Minibinder variants against a phage gp6-like head-tail connector protein

Target, the phage gp6-like head-tail connector protein from Clostridium perfringens: MELEEIIELVGAYEEDKNYIKIVKDAVVEELKELIPNFDENKLTSRQKLIMLTFIQHFYDNKELFENNKTYMKTSINSMLIKEMFRSKP

Starting binder: SSGREQLRREQKAEAPKLAEEIKEIARELVRAIRRGDEEAVMEIYRQLANAIFIAILFDKEMGEEFLRVFVEEYERTGSIEEAARALARYI

Predicted complex (target, then binder):
């Protein structure tokens, strides 16, 4: 999937192109860990939707992404899921 | 933007399939618990948590409802097995 297509579908500004590329690379890396046999060059329609949805999420919530590479690598998805299940009323 | 609307529409259209997958994962969790397969329980529980999180991103109302059903039953019973059964039965 081309970067220009991602920008259009996420509704990102052109000046954010480099940020979107960085976010996409991080999301792809996480998806390789979560989805068996994930191949970013042969995405199913569902995998494209998941990838775009995570990119949209981190574009709309930049503070969740901007802390550091270690935070991003230790599992954007895993950390968020842990917080959801650790929440108490 | 028309791109955002298209993406939103696709997320909403896919959400029912994900909901059925969550129920299936919940049934697998119950089976793993009943057979005492602790390694499978941990892995399937992780898969369930991931699926619910993705569901919340696709359709916030639907995904949060699944989360609520699981958490409320767990708080009521103290049992992961009963919480998973509640998800599996949810309509």
């Amino acid at each position: 999937m081309e970067l220009e297509e991602i920008i259009e579908l996420v509704g990102a500004y052109e000046e954010d192109k480099n940020y979107i590329k960085i976010v996409k690379d991080a999301v792809v890396e996480e998806l390789k860990e979560l989805i068996p046999n994930f191949d970013e060059n042969k995405l199913t329609s569902r995998q494209k939707l998941i990838m775009l949805t995570f990119i949209q999420h981190f574009y709309d919530n930049k503070e969740l992404f901007e802390n550091n590479k270690t935070y991003m690598k230790t599992s954007i998805n895993s950390m968020l899921i842990k917080e959801m299940f650790r929440s108490k009323p | 933007s028309s791109g955002r609307e298209q993406l939103r529409r696709e997320q909403k259209a896919e959400a029912p399939k994900l909901a059925e997958e969550i129920k299936e994962i919940a049934r697998e969790l119950v089976r793993a618990i009943r057979r005492g397969d602790e390694e499978a329980v941990m892995e399937i529980y992780r898969q369930l948590a991931n699926a619910i999180f993705i569901a919340i991103l696709f359709d916030k109302e639907m995904g949060e409802e699944f989360l609520r059903v699981f958490v409320e039953e767990y708080e009521r019973t103290g049992s992961i097995e009963e919480a998973a059964r509640a998800l599996a039965r949810y309509i």

All structures and binding changes here are computational predictions, not experimental observations.

1. Variant E14R is predicted to be strongly affinity-lowering. Glu14, in the binder's first helix, forms a salt bridge with target Arg46 and lies against target Leu49. With arginine there, no reliable bound arrangement emerges. The swap puts a positive charge opposite another, so repulsion is a likely cause. The starting design remains the baseline.

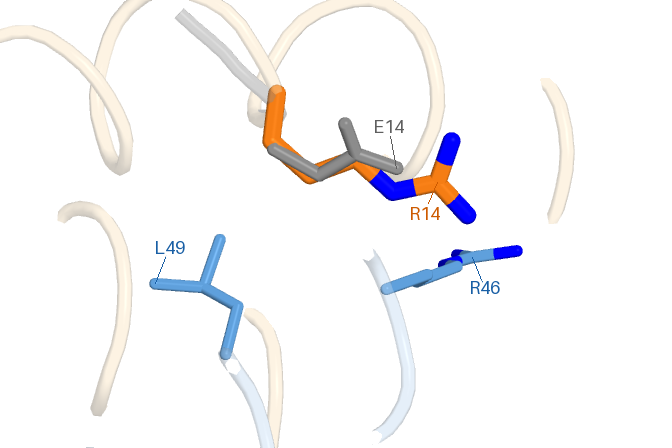
E14R laid onto the earlier design's pose near target Arg46 and Leu49, with the old side chain gray, the new one orange and target residues blue. In every panel, a dashed line is a polar contact in that particular model; the text counts only contacts that most of the models share.

2. I54M on the target: probably a wash in the model. Ile54, in the binder's second helix, rests on target Phe54. The more flexible methionine keeps that contact and also reaches target Ile50, while binder Gln11 loses its packing against target Leu49. Either hydrophobic side chain seems acceptable, and the swap is not kept.

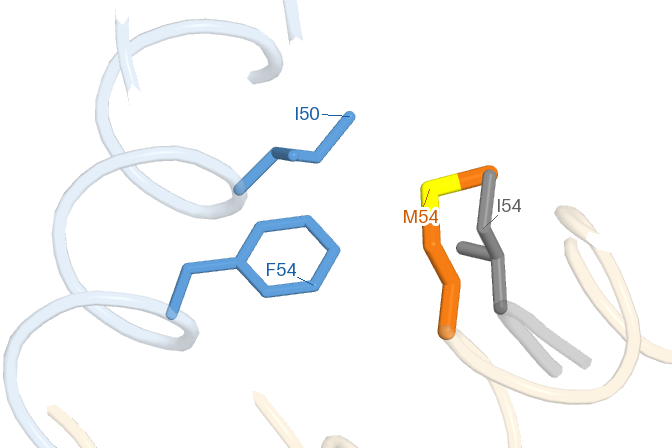
I54M beside target Ile50 and Phe54.

3. The thing to know about Q11R is that it is predicted to strengthen the interaction. Gln11, in the binder's first helix, touches target Leu49 and hydrogen-bonds to target Thr53 and Gln56. Arginine preserves all this and also packs against Thr53, while binder Leu7 trades target Gln56 for Leu9. The longer chain plausibly covers more surface while still donating hydrogen bonds. Q11R enters the baseline.

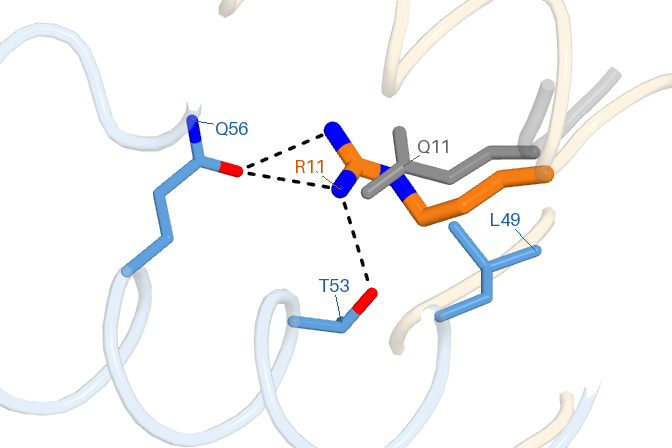
Q11R with target Leu49, Thr53 and Gln56.

4. Swap L67A, set against the baseline, roughly matches it in predicted binding. Leu67, in the binder's third helix, only grazes target Met84. Alanine sits against target Glu83 instead, and binder Phe53 picks up target Met79. The leucine appears to contribute little, and the baseline stays as it is.

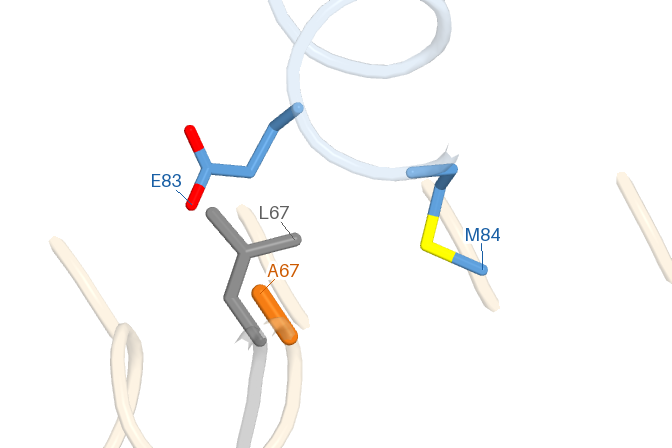
L67A near target Glu83 and Met84.

5. If we introduce R11H, we expect much looser binding. The binder's Arg11 packs along target Leu49 and Thr53 and hydrogen-bonds to Thr53 and Gln56, whereas the histidine variant has no dependable placement on the target. A short, rigid ring may be unable to reach the partners that both glutamine and arginine find. Arg11 stays.

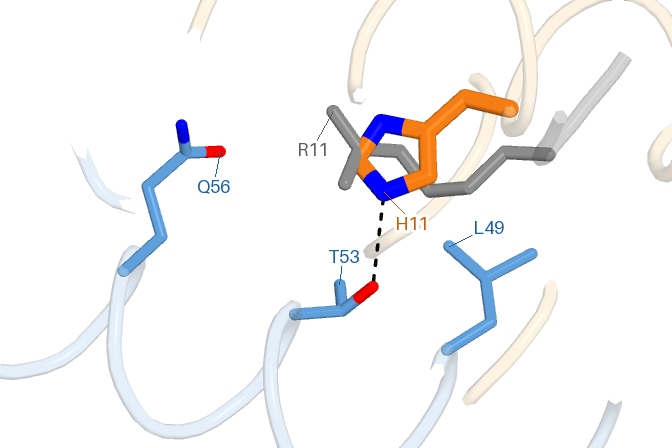
R11H with target Leu49, Thr53 and Gln56.

6. The variant with L7V, E10R and V71I is predicted to be sharply affinity-lowering. In the baseline, binder Leu7 nestles against target Leu9 and Leu52, binder Glu10 lies on target Leu49, and binder Val71 has no steady contact. The variant yields no credible complex. Valine may be too short at position 7, or arginine at 10 may be repelled by the positive charge of target Arg46, but the swaps cannot be separated. None is kept.

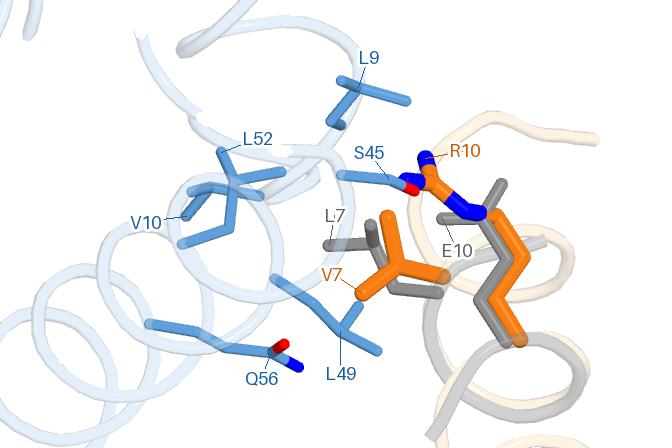
L7V and E10R near target Leu9, Leu49 and Leu52.

7. N50F on the target: a probable improvement in computed binding. Asn50, in the binder's second helix, merely brushes target Leu34 and Asn77. Phenylalanine settles among target Leu31, Leu34, Ile35 and Phe54. A large nonpolar ring probably fills a hydrophobic patch that the small amide leaves mostly uncovered. N50F joins Q11R in the baseline.

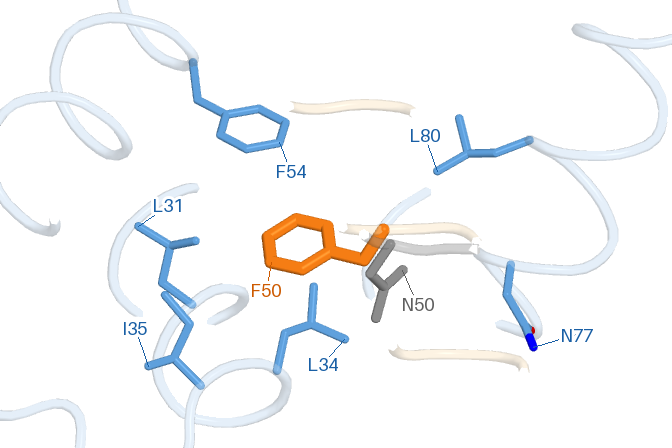
N50F among target Leu31, Leu34, Ile35 and Phe54.

8. The thing to know about L67F is that it leaves the predicted interaction about where it was. Binder Leu67 now rests on target Met84, and phenylalanine meets target Leu80 instead. Binder Glu14 also loses its packing against target Arg46. One hydrophobic contact replaces another, and extra bulk at 67 seems to matter as little as trimming does. Leu67 stays.

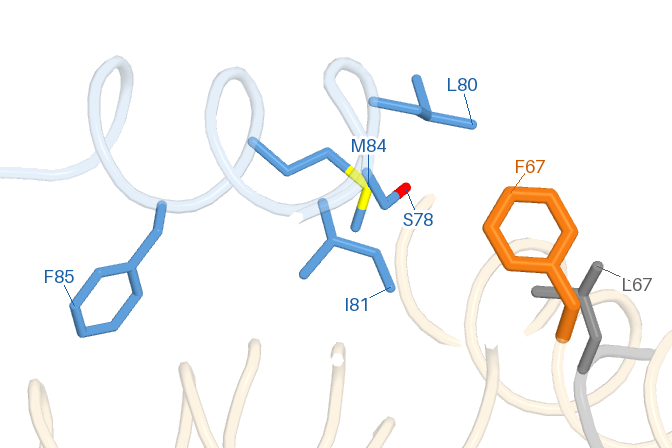
L67F near target Leu80 and Met84.

9. Swap R11E falls far below the baseline in predicted binding. No trustworthy complex remains to replace the contacts of binder Arg11 with target Leu49, Thr53 and Gln56. Glutamate is nearly the shape of the original glutamine, so size is an unlikely explanation. More probably, its negative charge or its inability to donate hydrogen bonds is at fault. The swap is dropped.

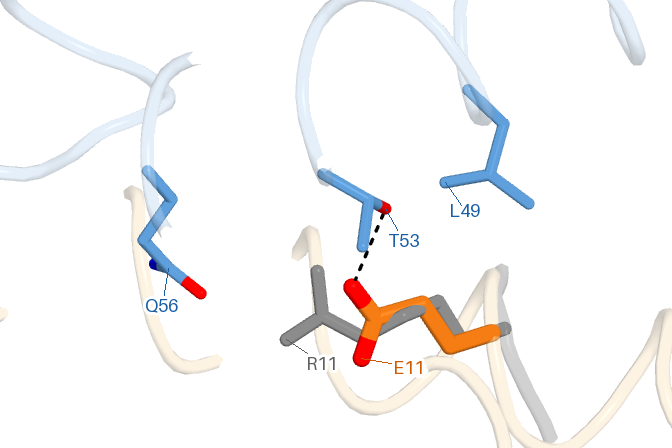
R11E with target Leu49, Thr53 and Gln56.

10. If we introduce F50R, the model gives looser binding. Arginine at binder position 50 touches target Leu34 and Pro36 and hydrogen-bonds to the Leu34 backbone, but gives up the ring's contacts with target Leu31, Ile35 and Phe54. The binder shifts, and its Leu57 comes away from target His57. Taken with asparagine, this suggests the site rewards hydrophobic burial over polar contacts. Phe50 stays.

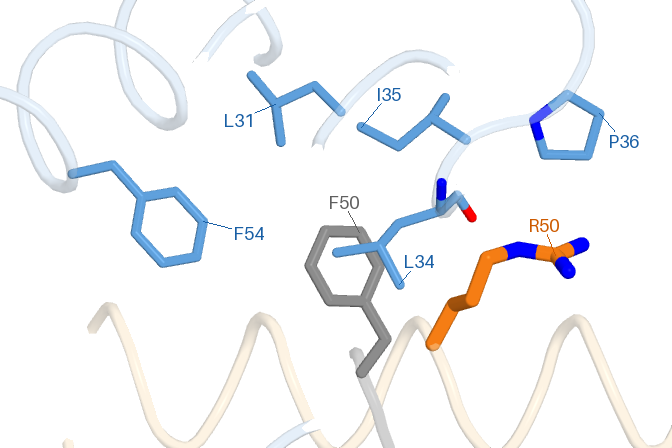
F50R near target Leu31, Leu34, Ile35, Pro36 and Phe54.

11. The variant with E10L, F53Q and I54V is predicted to be affinity-enhancing. Binder Leu10 lies on target Leu49 as the glutamate did, now pairing two nonpolar side chains. Binder Phe53 touches target Phe54 and Leu80; glutamine keeps Phe54, exchanges Leu80 for Met72 and Ile76, and hydrogen-bonds to the Met72 backbone. Binder Val54 retains the contact that isoleucine makes in this baseline with target Ile50, while binder Glu14 loses its packing against target Arg46. The better match at 10 and the new hydrogen bond could each help, but no single swap can be credited. All three are carried forward.

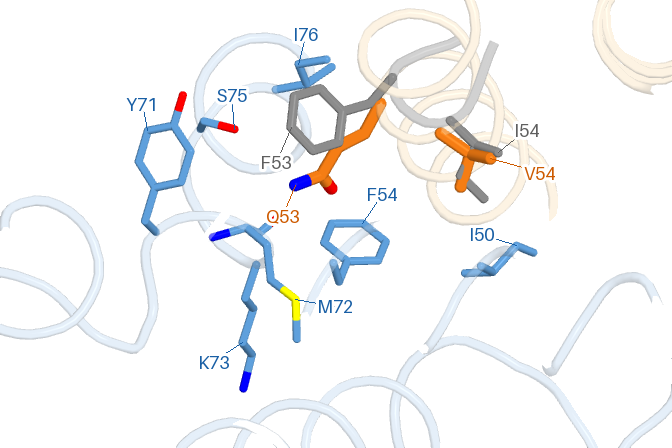
F53Q and I54V with target Ile50, Phe54, Met72 and Ile76.

12. Q47R on the target: probably no real change in predicted binding. Neither glutamine nor arginine at this position in the binder's second helix touches the target consistently. Elsewhere, binder Glu14 regains its packing against target Arg46 and binder Ile80 meets target Phe85, with no evident benefit. The swap is not adopted.

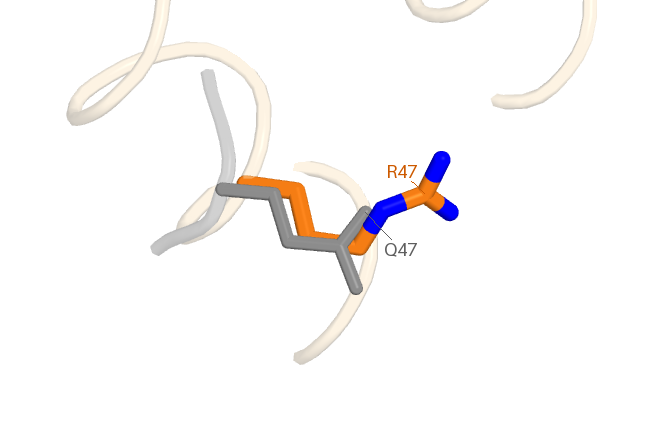
Q47R, with no target residue close enough to be drawn.

13. The thing to know about G3M, R4L and R46K is that together they greatly weaken the predicted interaction. Binder Arg4 forms a salt bridge with target Asp60, hydrogen-bonds to the backbone of target Val10, makes a backbone-to-backbone bond with Leu9, and packs against Val10 and Gly11. Leucine keeps only the Val10 packing. Binder Met3 leans on target Leu9, which glycine hardly touches, but binder Leu7 loses both Leu9 and Leu52. Binder Lys46, like the arginine before it, only skims the target, and binder Glu14 regains its packing on target Arg46. Loss of the Arg4 network is a plausible cause, though not isolated. The baseline is unchanged.

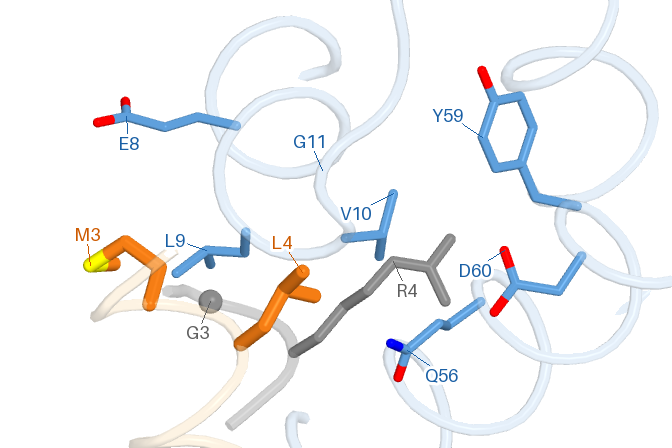
R4L and G3M near target Leu9, Val10, Gly11 and Asp60.

14. The swap set G3R, Q53F and Y74M trails the baseline by a wide predicted margin. Binder Arg3 packs against target Glu8 and Leu9 and forms a salt bridge with Glu8. However, binder Arg4 loses its backbone bond to Leu9 and its Gly11 contact, and binder Leu7 also leaves Leu9. Binder Phe53 touches target Phe54, Tyr71 and Ser75, giving up Ile76, Met72 and the hydrogen bond. Binder Met74 rests on target Glu83 and Arg86, where tyrosine makes only glancing contact, and Glu14 again packs on target Arg46. Both replacements of Gly3 coincide with lost contacts along the first helix, so crowding there is a possibility, though neither is tested alone. Nothing is kept.

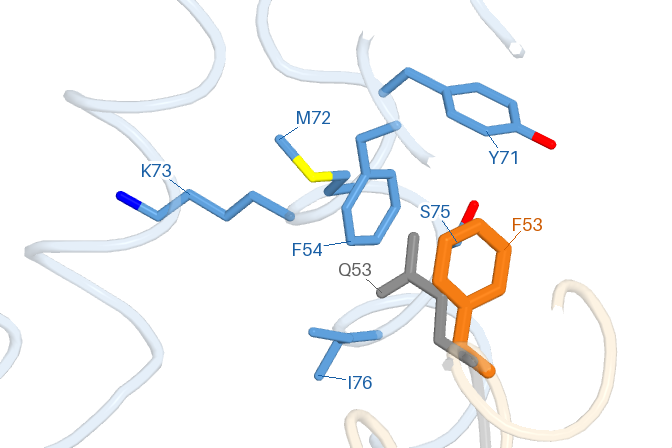
Q53F near target Phe54, Tyr71, Met72, Ser75 and Ile76.

15. If we introduce E65R, we expect binding to hold steady. Position 65, in the binder's third helix, has no lasting target contact with either side chain, which probably explains why reversing its charge matters so little. Glu65 stays.

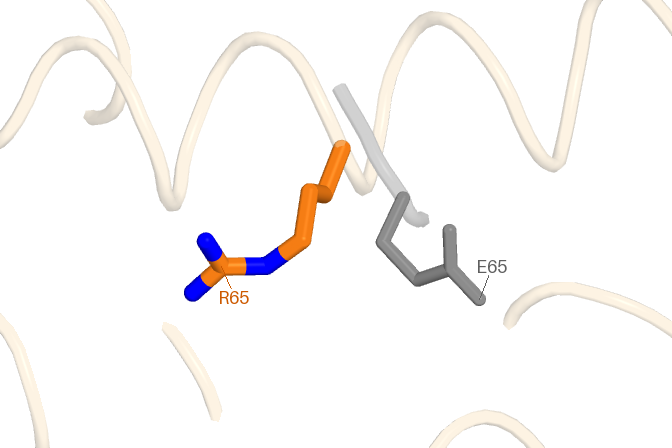
E65R, with no target residue near enough to show.

16. The variant with L7Y, E14A and R46Y is predicted to be severely affinity-lowering. No convincing bound structure results. Alanine cannot form the salt bridge between binder Glu14 and target Arg46, and tyrosine may be too bulky where binder Leu7 fits against target Leu9 and Leu52. The binder's own Arg46 only grazes target Asn77, making it a less obvious suspect, but the blame cannot be divided. All three swaps are dropped.

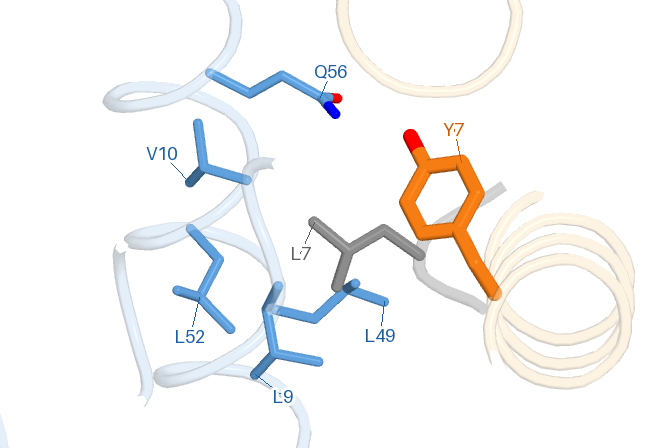
L7Y laid onto the earlier design's pose near target Leu9 and Leu52.

17. E43R on the target: a likely wash in the model. Neither glutamate nor arginine at this position in the binder's second helix holds a contact with the target. As at 65, charge seems unimportant here, and the baseline stands.

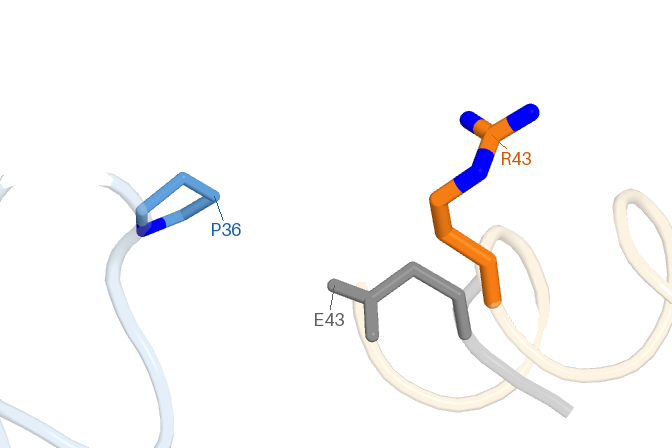
E43R with target Pro36.

18. The thing to know about Q53I, L67Q and Y74L is that together they leave the predicted interaction essentially unchanged. Binder Ile53 keeps target Phe54 but loses Ile76, Met72 and the backbone hydrogen bond. Binder Leu67, which now rests on target Ile76, becomes a glutamine that just reaches Met79. Binder Leu74 stays marginal near target Glu83, and binder Phe50 loses target Phe54. The contacts do not explain why these losses cost so little, but the Gln53 hydrogen bond appears dispensable in this combination. The swaps are not kept.

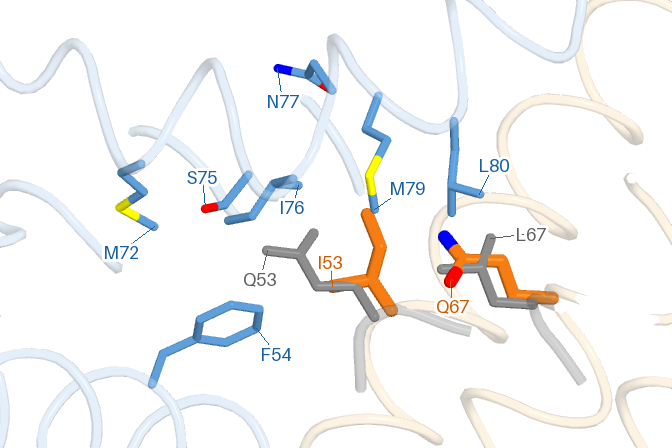
Q53I and L67Q near target Phe54, Met72, Ile76 and Met79.

The best design is variant 11, which carries E10L, Q11R, N50F, F53Q and I54V. It is predicted to bind far better than the start, with a confidently modelled interface.

Final binder: SSGREQLRRLRKAEAPKLAEEIKEIARELVRAIRRGDEEAVMEIYRQLAFAIQVAILFDKEMGEEFLRVFVEEYERTGSIEEAARALARYI

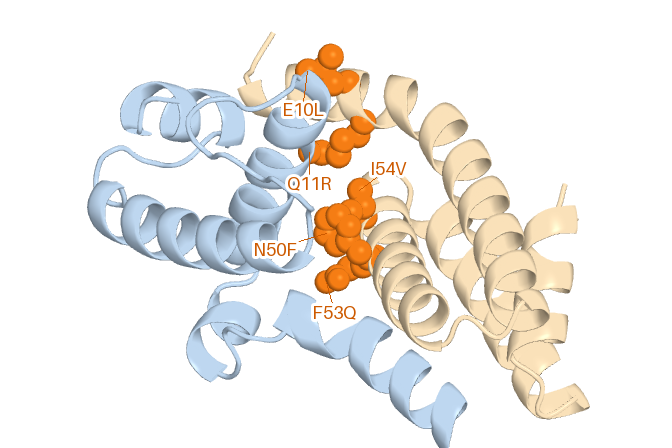
The final complex, with the target pale blue, the binder pale orange and the side chains that differ from the start as orange spheres.

Along the binder's first helix, the predictions favor specific polar contacts. Position 11 suits a long hydrogen-bond donor facing target Thr53 and Gln56, with arginine ahead of glutamine, and histidine and glutamate to be avoided. Position 14 favors an acid opposite target Arg46, which binder Glu21 also engages, and strongly disfavors arginine. Combined swaps suggest, less firmly, keeping Gly3, Arg4 for target Asp60 and the Val10 backbone, and Leu7 for target Leu9 and Leu52.

On the second helix, the predictions favor hydrophobic cover, most clearly phenylalanine at 50 against target Leu31, Leu34, Ile35 and Phe54; asparagine and arginine do less well. Position 54 accepts medium-sized nonpolar side chains, and the untested Leu57 and Phe58 extend the cover across target Leu49, Ile50, Thr53, Phe54 and His57. Leu10, Gln53 and Val54 are favored as a set. Binder positions 43, 47, 65 and 67 tolerate the swaps tried but offer no predicted gain.